On the bacterial toxin HicA, the binder covers a surface made of the N-terminal loop and neighbouring helices, where hydrophobic side chains lie beside polar and charged ones. The binder is a nanobody of 121 residues. Every structure and every effect on binding described here is computed rather than measured.

Target sequence: MKANPAGIKYAELCKVCDDYFGKPTQKSTSHRRYKTPWPGDPRVNIQNKNRMAKPYQVKQVLKAIQLLAGG

Starting nanobody: EVQLVESGGGLVQPGGSLRLSCAASGFNIRYFIMYWVRQAPGKGLEWVSEIIQILGIIKYPDSVKGRFTISRDNAKNTLYLQMNSLRPEDTAVYYCAKDNEDTFEIEEVYRGQGTLVTVSS

This is the structural model for those sequences.
Amino acid sequence: MKANPAGIKYAELCKVCDDYFGKPTQKSTSHRRYKTPWPGDPRVNIQNKNRMAKPYQVKQVLKAIQLLAGG
Amino acid sequence: EVQLVESGGGLVQPGGSLRLSCAASGFNIRYFIMYWVRQAPGKGLEWVSEIIQILGIIKYPDSVKGRFTISRDNAKNTLYLQMNSLRPEDTAVYYCAKDNEDTFEIEEVYRGQGTLVTVSS
Repeated sequence: MKANPAGIKYAELCKVCDDYFGKPTQKSTSHRRYKTPWPGDPRVNIQNKNRMAKPYQVKQVLKAIQLLAGG
Repeated sequence: EVQLVESGGGLVQPGGSLRLSCAASGFNIRYFIMYWVRQAPGKGLEWVSEIIQILGIIKYPDSVKGRFTISRDNAKNTLYLQMNSLRPEDTAVYYCAKDNEDTFEIEEVYRGQGTLVTVSS
């Protein structure tokens, strides 16, 4: 059995990313890319898979939000 | 360091209720996927609740849906599981768990030592 964040819609993840990271630096119907404020400017990527978010990207977004909040 | 300490387990009769607590330290539960998982005697780990606070998501498998409720108090960095209408098959060691970003396997999440719940007449 896998513990994963299944069932998260791409549009909902986009809304959260816009709120935390601002406007995406790349935007299409299939993906978005966001800048981050920390050294090296690692990017946050999210992809549309049949209107759903990819589970591993949901985890990456949550980690990035945690880092923005300072821990 | 990440620490999770479960409490609130015990012996209860069928139909009874218990509230489990999980005190977390070393990270802020608000920003992580958190779980309650359980392990019945001689069985593998079973997921019983998931919360993703940032996304407003709470999930339960059919086996506990309507009977168990996950909640949290972010100020106390504490996760809860309210268990109602308990059945003998709910007997297990219950663990609070923090998502492990490196895997999707439930057995590899960070979890505490667990708290025993026994449902028996």

Numbering runs sequentially along each chain, without an antibody scheme. At the start, the nanobody's CDR1 loop reaches target P5, L62, I65, Q66 and A69. CDR2 lies against target I8, V16, L62 and I65, while CDR3 meets target M1, A3, P55, Y56 and K59. All mutations are in the binder, and each step is built on and compared with the incumbent, the best design so far.

## Step 1

What is the predicted effect of F32N+I57L on binding?

Result: Positive. In CDR1, F32 rests against target Q66, which N32 only grazes. In CDR2, L57 keeps the isoleucine's contact with target I8. These contacts do not explain the gain, and neither mutation can be credited alone. Both enter the incumbent.

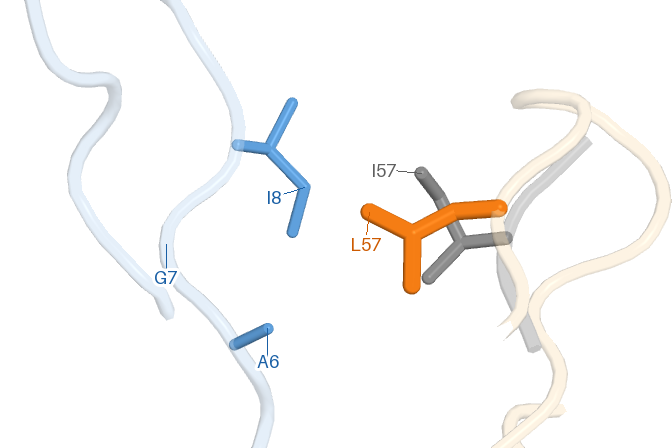
I57L beside target A6, G7 and I8, with the old side chain in gray, the new one in orange and target residues in blue. These views use one predicted model apiece and draw its polar contacts as dashes; only those that persist from model to model count as bonds in the text.

## Step 2

Does T103Y+E105Y reduce the binder's affinity?

Result: No, predicted affinity seems steady. In CDR3, position 103 gives up a backbone hydrogen bond to target K59, and position 105 trades a faint contact with target A3 for one with M1. Binder W47 gains target P5 while binder F104 loses target P55, so the changes may offset each other. The incumbent stays.

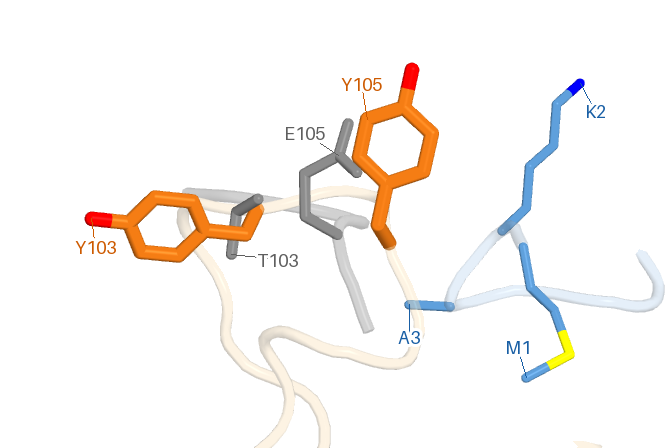
T103Y+E105Y near target M1, K2 and A3.

## Step 3

If the binder carried I54L+F104W, would binding get stronger?

Result: No, it is predicted to weaken instead. L54 still meets target L62 and I65, but W104 keeps only target P55, losing P5 and K59. The binder shifts, and its I106 leaves target A3. The larger ring may fit poorly, though I54L could also contribute. Neither is kept.

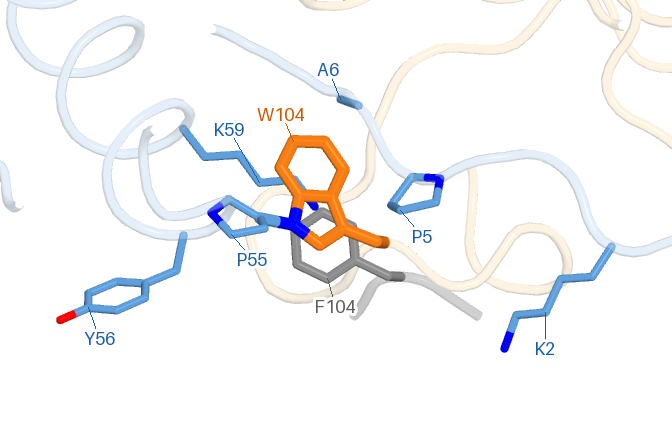
F104W among target P5, P55, Y56 and K59.

## Step 4

What does I52M+I54F do to predicted binding?

Result: The effect is strongly negative. In the incumbent, both CDR2 isoleucines press against target L62, and I54 also reaches target I65. The variant cannot be placed reliably on HicA. A longer chain and a bulky ring may crowd this patch, and the pair is dropped.

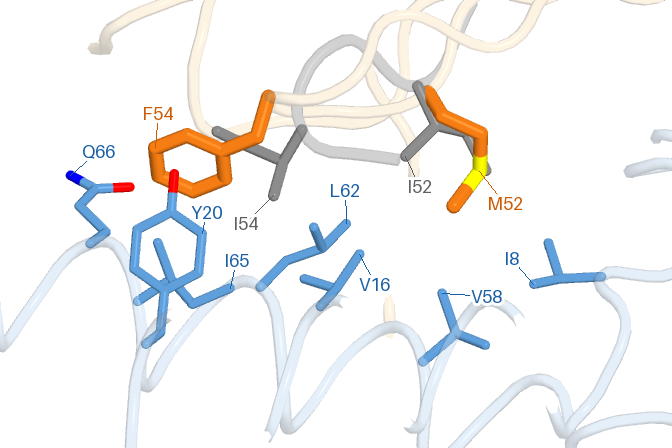
I52M+I54F overlaid on the incumbent's pose, near target I8, Y20, L62 and I65.

## Step 5

Does E50Y lower affinity for the target?

Result: Yes, computed affinity seems to decrease. E50, at the start of CDR2, sits against target P5, whereas the tyrosine variant has no dependable binding geometry. The ring may be too large for this spot. E50 stays.

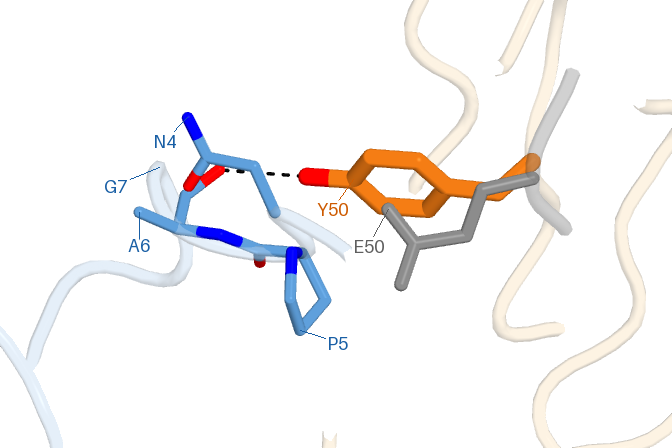
E50Y beside target N4, P5, A6 and G7.

## Step 6

Would I52W+L55R make binding stronger?

Result: No, it is expected to weaken greatly. Binder I52 covers target L62, and binder L55 covers target I8 and V16. The variant finds no convincing placement, plausibly because it brings both bulk and a charge to a hydrophobic surface. The incumbent is unchanged.

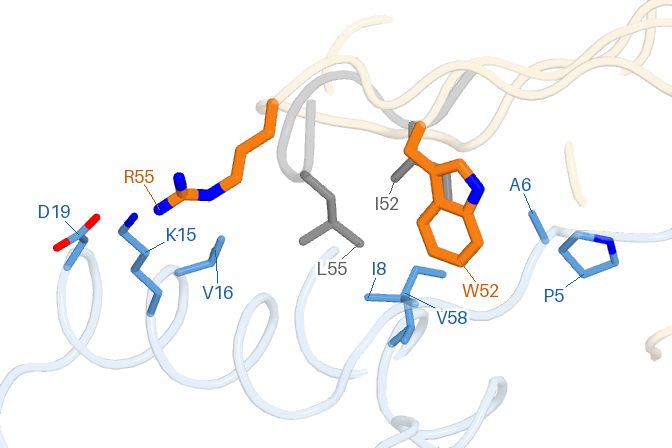
I52W+L55R overlaid on the incumbent's pose, near target P5, I8, V16 and D19.

## Step 7

How does L55F+L57S affect predicted binding?

Result: Positive. F55 keeps the leucine's contacts with target I8 and V16 and extends to L13, V58 and L62. S57 only brushes target I8, while binder N32 gains a hydrogen bond to target Q66. The ring probably fills the hydrophobic space between the helices more fully, although this step does not separate the mutations. Both are carried forward.

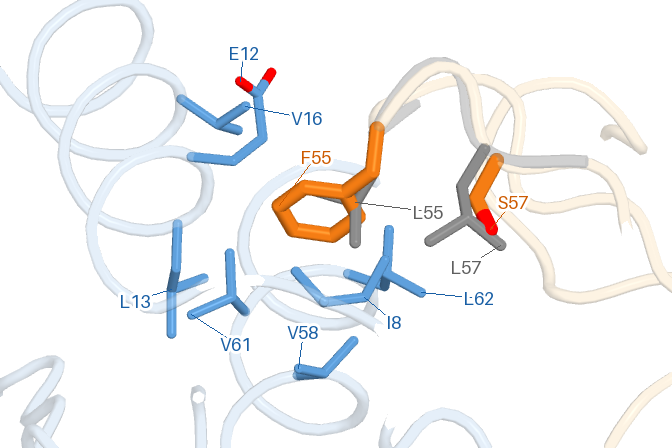
L55F+L57S with target I8, L13, V16, V58 and L62.

## Step 8

Does I54Y+S57F reduce affinity?

Result: Yes, predicted affinity seems to fall sharply. In the incumbent, I54 nestles against target V16, L62 and I65, and S57 hardly reaches target I8. With aromatic rings at both positions, no trustworthy complex emerges, perhaps because CDR2 becomes overcrowded. Neither is kept.

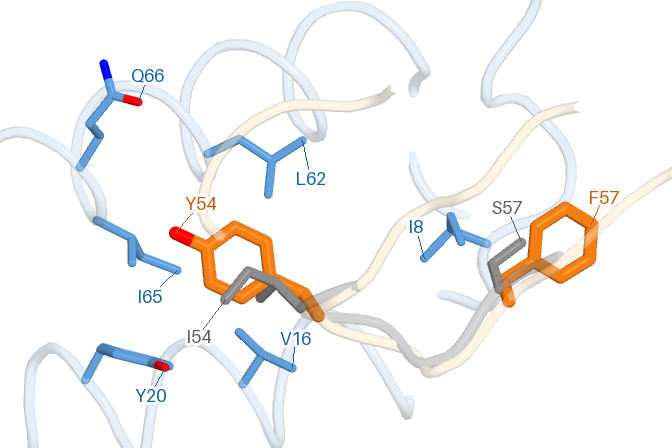
I54Y+S57F overlaid on the incumbent's pose, near target I8, V16, L62 and I65.

## Step 9

If the binder carried F55N, would it bind more tightly?

Result: No, modelled binding would be much weaker. F55 lies among target I8, L13, V16, V58 and L62, and the asparagine variant cannot be positioned with confidence. A small polar amide is probably a poor substitute for a ring in such oily surroundings. F55 stays.

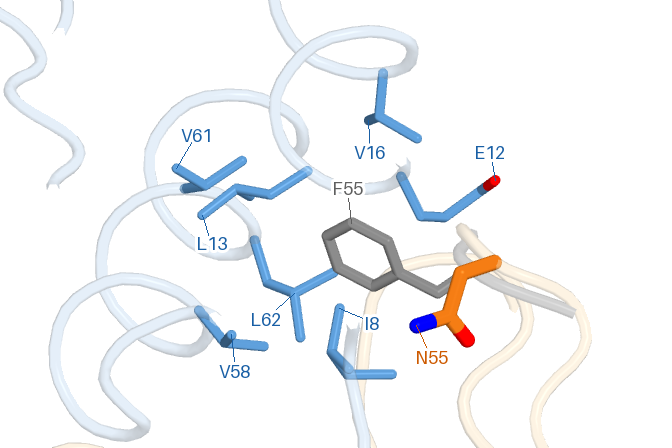
F55N overlaid on the incumbent's pose, among target I8, L13, V16, V58 and L62.

## Step 10

What is the predicted effect of V109L on binding?

Result: Positive. V109, in CDR3, has no consistent contact with the target, and L109 merely skims target A3. So light a touch hardly explains the gain, though an effect on loop shape is possible. L109 joins the incumbent.

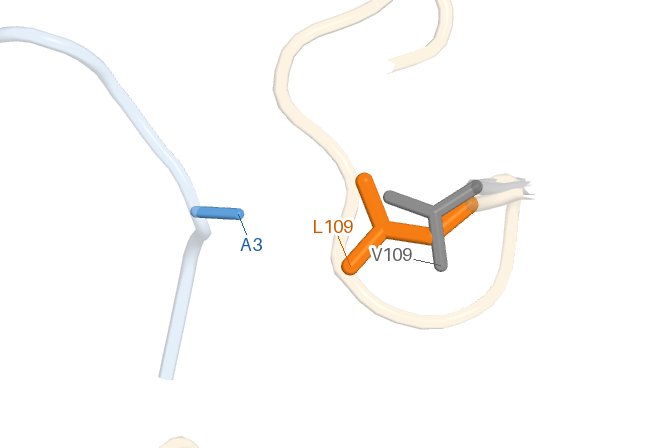
V109L near target A3.

## Step 11

Does D99Y cost the binder affinity?

Result: Yes, computed affinity seems to drop. D99, in CDR3, forms a salt bridge with target K59. Tyrosine lies against target P5 and K59 but cannot pair with the lysine's charge, which likely matters. Binder N32 and T103 also lose their hydrogen bonds to target Q66 and K59, and binder F104 leaves target Y56. D99 stays.

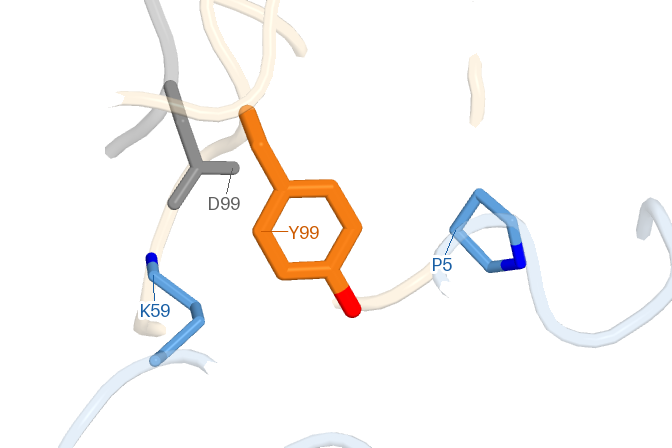
D99Y beside target P5 and K59.

## Step 12

Would I54L+F104Y strengthen binding?

Result: No, it is predicted to weaken severely. L54 holds target L62 and I65 but loses Y20. Y104 retains the backbone hydrogen bond with target A3 and the contacts with P5 and K59, yet exchanges target P55 and Y56 for K2. Either loss of helix packing could be responsible, and the pair is dropped.

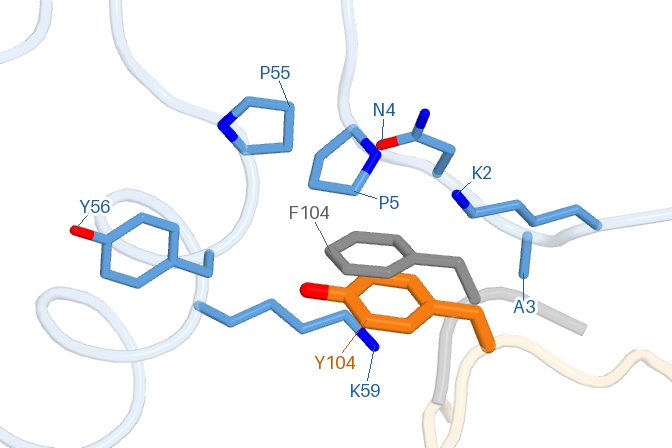
F104Y with target K2, A3, P5, P55, Y56 and K59.

## Step 13

What effect is I54L+N100T expected to have on binding?

Result: A strongly negative one. T100 preserves the backbone hydrogen bond to target K59, while L54 again loses target Y20. Elsewhere, binder Y35 leaves target A3, and binder F104 leaves target P5 and P55. The recurrence of I54L in weaker variants casts suspicion on it without isolating it. The incumbent stands.

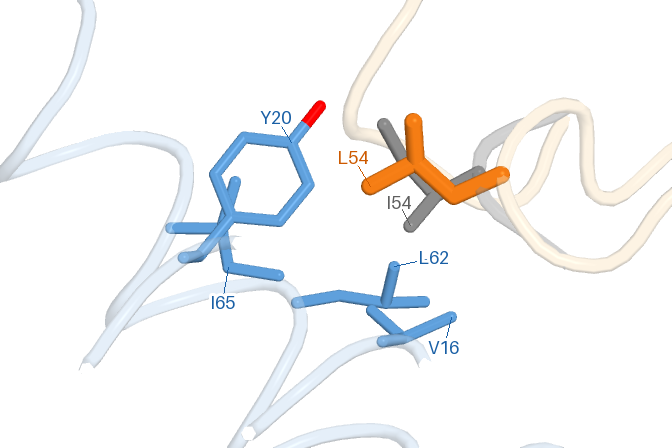
I54L among target V16, Y20, L62 and I65.

## Step 14

Does I106P reduce affinity for HicA?

Result: Yes, modelled affinity seems to decline. I106 rests on target M1, whereas proline makes no lasting contact. Binder E101 loses its salt bridge with target K63, and binder F104 loses both its backbone bond with target A3 and its contact with P5. The binder's own K59 gains a hydrogen bond to the backbone of target G7. Proline may distort CDR3, and it is not kept.

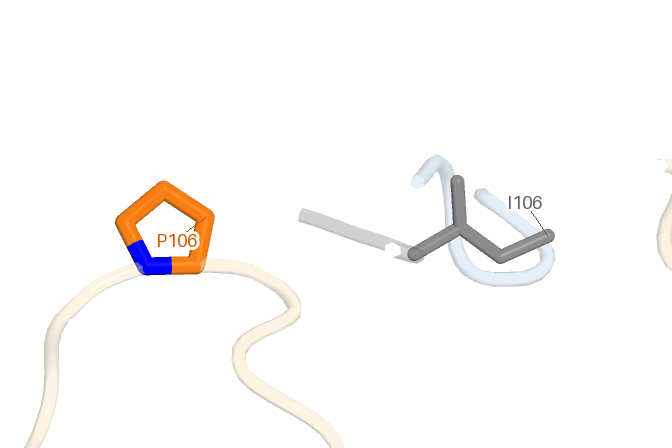
I106P, with the incumbent laid onto the variant's pose and no target residue close enough to draw.

## Step 15

If the binder carried F55Y, would binding get stronger?

Result: No, predicted binding would be far weaker. Y55 touches the same target residues as F55, namely I8, L13, V16, V58 and L62, and adds a hydrogen bond to the backbone of target V58. Burying a hydroxyl here may cost more than that bond repays. F55 stays.

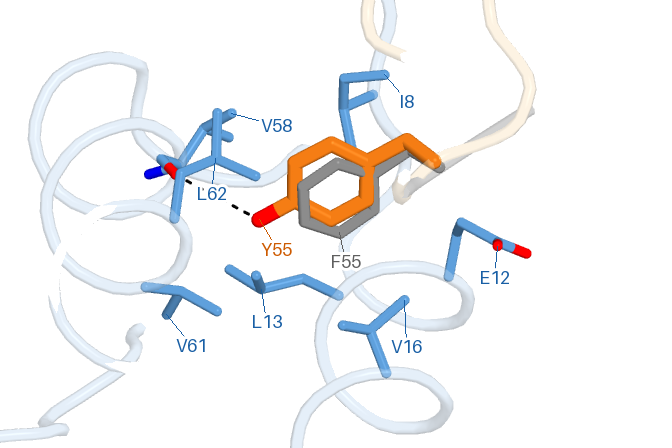
F55Y among target I8, L13, V16, V58 and L62.

## Step 16

What is the computed effect of N32S+I54M on binding?

Result: Strongly negative. The shorter S32 loses the hydrogen bond to target Q66. M54 still meets target Y20, L62 and I65, but neighbouring binder I52 comes away from target L62. The missing bond, the altered packing or both may be responsible. Neither mutation is kept.

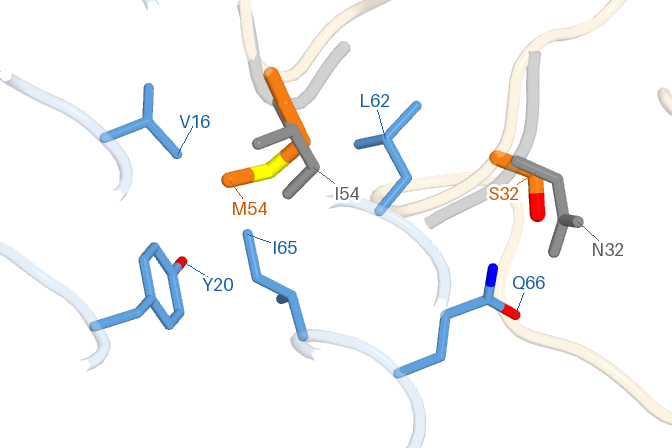
N32S+I54M with target Y20, L62, I65 and Q66.

## Step 17

Does I52L lower the binder's affinity?

Result: Yes, predicted affinity seems to fall steeply. I52 fits against target I8 and L62, and the leucine variant has no reliable placement. Since the side chains are isomers, their branching probably matters more than their size. I52 stays.

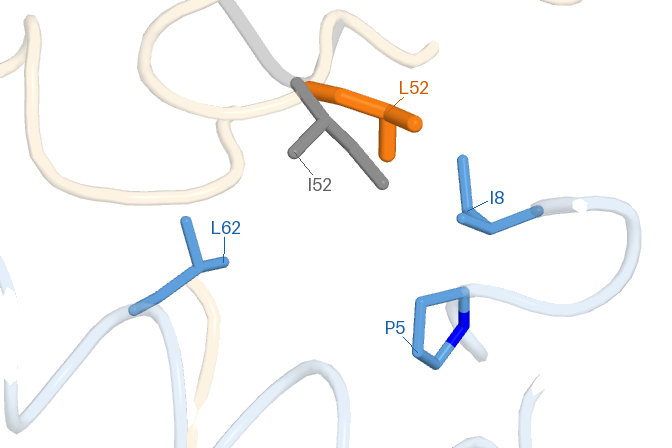
I52L overlaid on the incumbent's pose, near target P5, I8 and L62.

## Step 18

Would I52M on its own tighten binding?

Result: No, binding is expected to weaken greatly. The isoleucine's packing against target I8 and L62 gives way to an uncertain complex. Methionine is hydrophobic too, but longer and more flexible, which again suggests a need for isoleucine's shape. The incumbent stands.

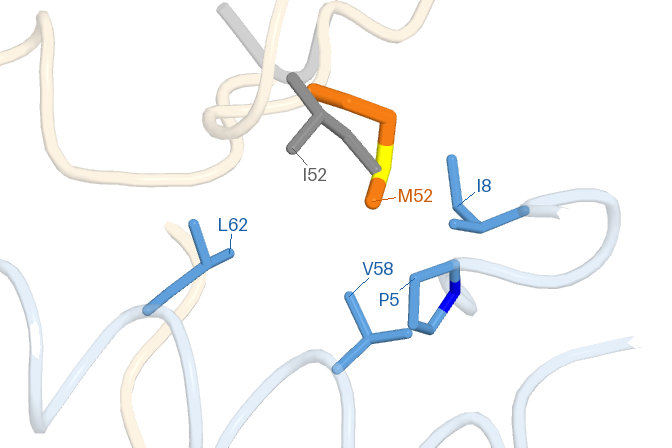
I52M overlaid on the incumbent's pose, near target P5, I8, V58 and L62.

## Step 19

What is the predicted effect of Y31A+I33V on binding?

Result: Strongly negative. In CDR1, A31 keeps target Q66 but loses I65 and A69. I33 sits firmly on target L62, whereas V33 only grazes it and target P5. Binder Y35 gains a hydrogen bond to the backbone of target N4, and binder I54 gains target V16, but these apparently cannot replace the lost packing. The pair is dropped.

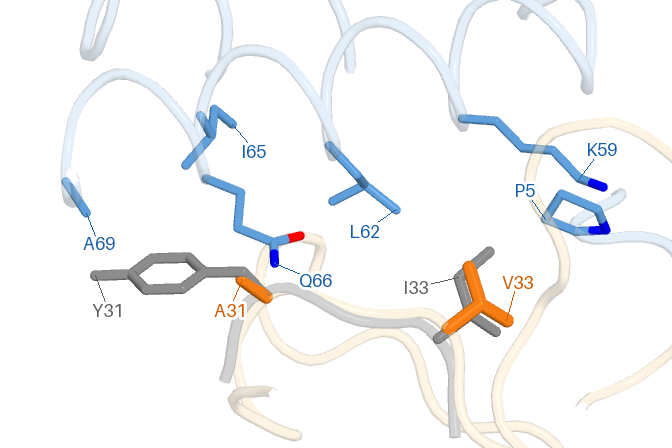
Y31A+I33V with target P5, L62, I65, Q66 and A69.

## The final incumbent

The best design overall is the one from step 10, carrying F32N+L55F+I57S+V109L relative to the start. Its predicted binding is far better than the starting nanobody's, and its interface is modelled with moderate confidence.

Final nanobody: EVQLVESGGGLVQPGGSLRLSCAASGFNIRYNIMYWVRQAPGKGLEWVSEIIQIFGSIKYPDSVKGRFTISRDNAKNTLYLQMNSLRPEDTAVYYCAKDNEDTFEIEELYRGQGTLVTVSS

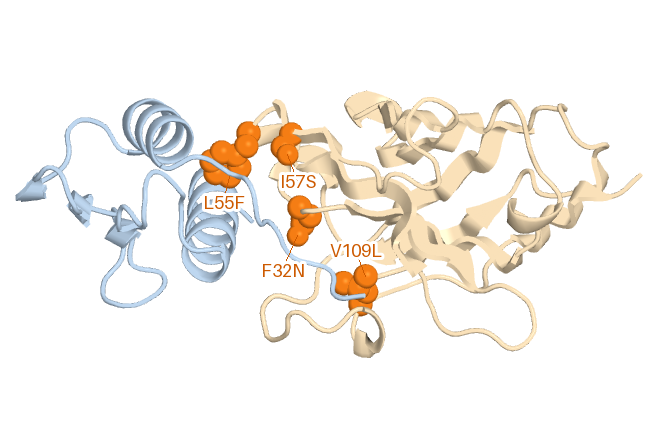
The whole final complex, with the target in pale blue, the binder in pale orange and the side chains that differ from the start as orange spheres.

## What HicA wants from a binder

The predictions favor a closely fitted hydrophobic core in CDR2. Phenylalanine at binder position 55 spans target I8, L13, V16, V58 and L62. Isoleucine at 52 covers target I8 and L62, and isoleucine at 54 covers target Y20, L62 and I65. Every variant that replaces I54 fares worse, though each also carries another mutation.

Around this core, they favor keeping the bulk of binder Y31 and I33 against the target's last helix, with N32 offering a hydrogen bond to target Q66. In CDR3, acidic D99 and E101 pair with target K59 and K63, while F104 bridges the target's N-terminal loop and its P55 and Y56. Leucine is preferred to valine at binder position 109, for reasons the contacts leave unclear.

The predictions argue against polar groups at binder position 55, even similar hydrophobic replacements at 52, trading the charge at 99 for a ring, and proline at 106. Less directly, paired mutations argue against enlarging the ring at 104 or trimming positions 31 and 33 together.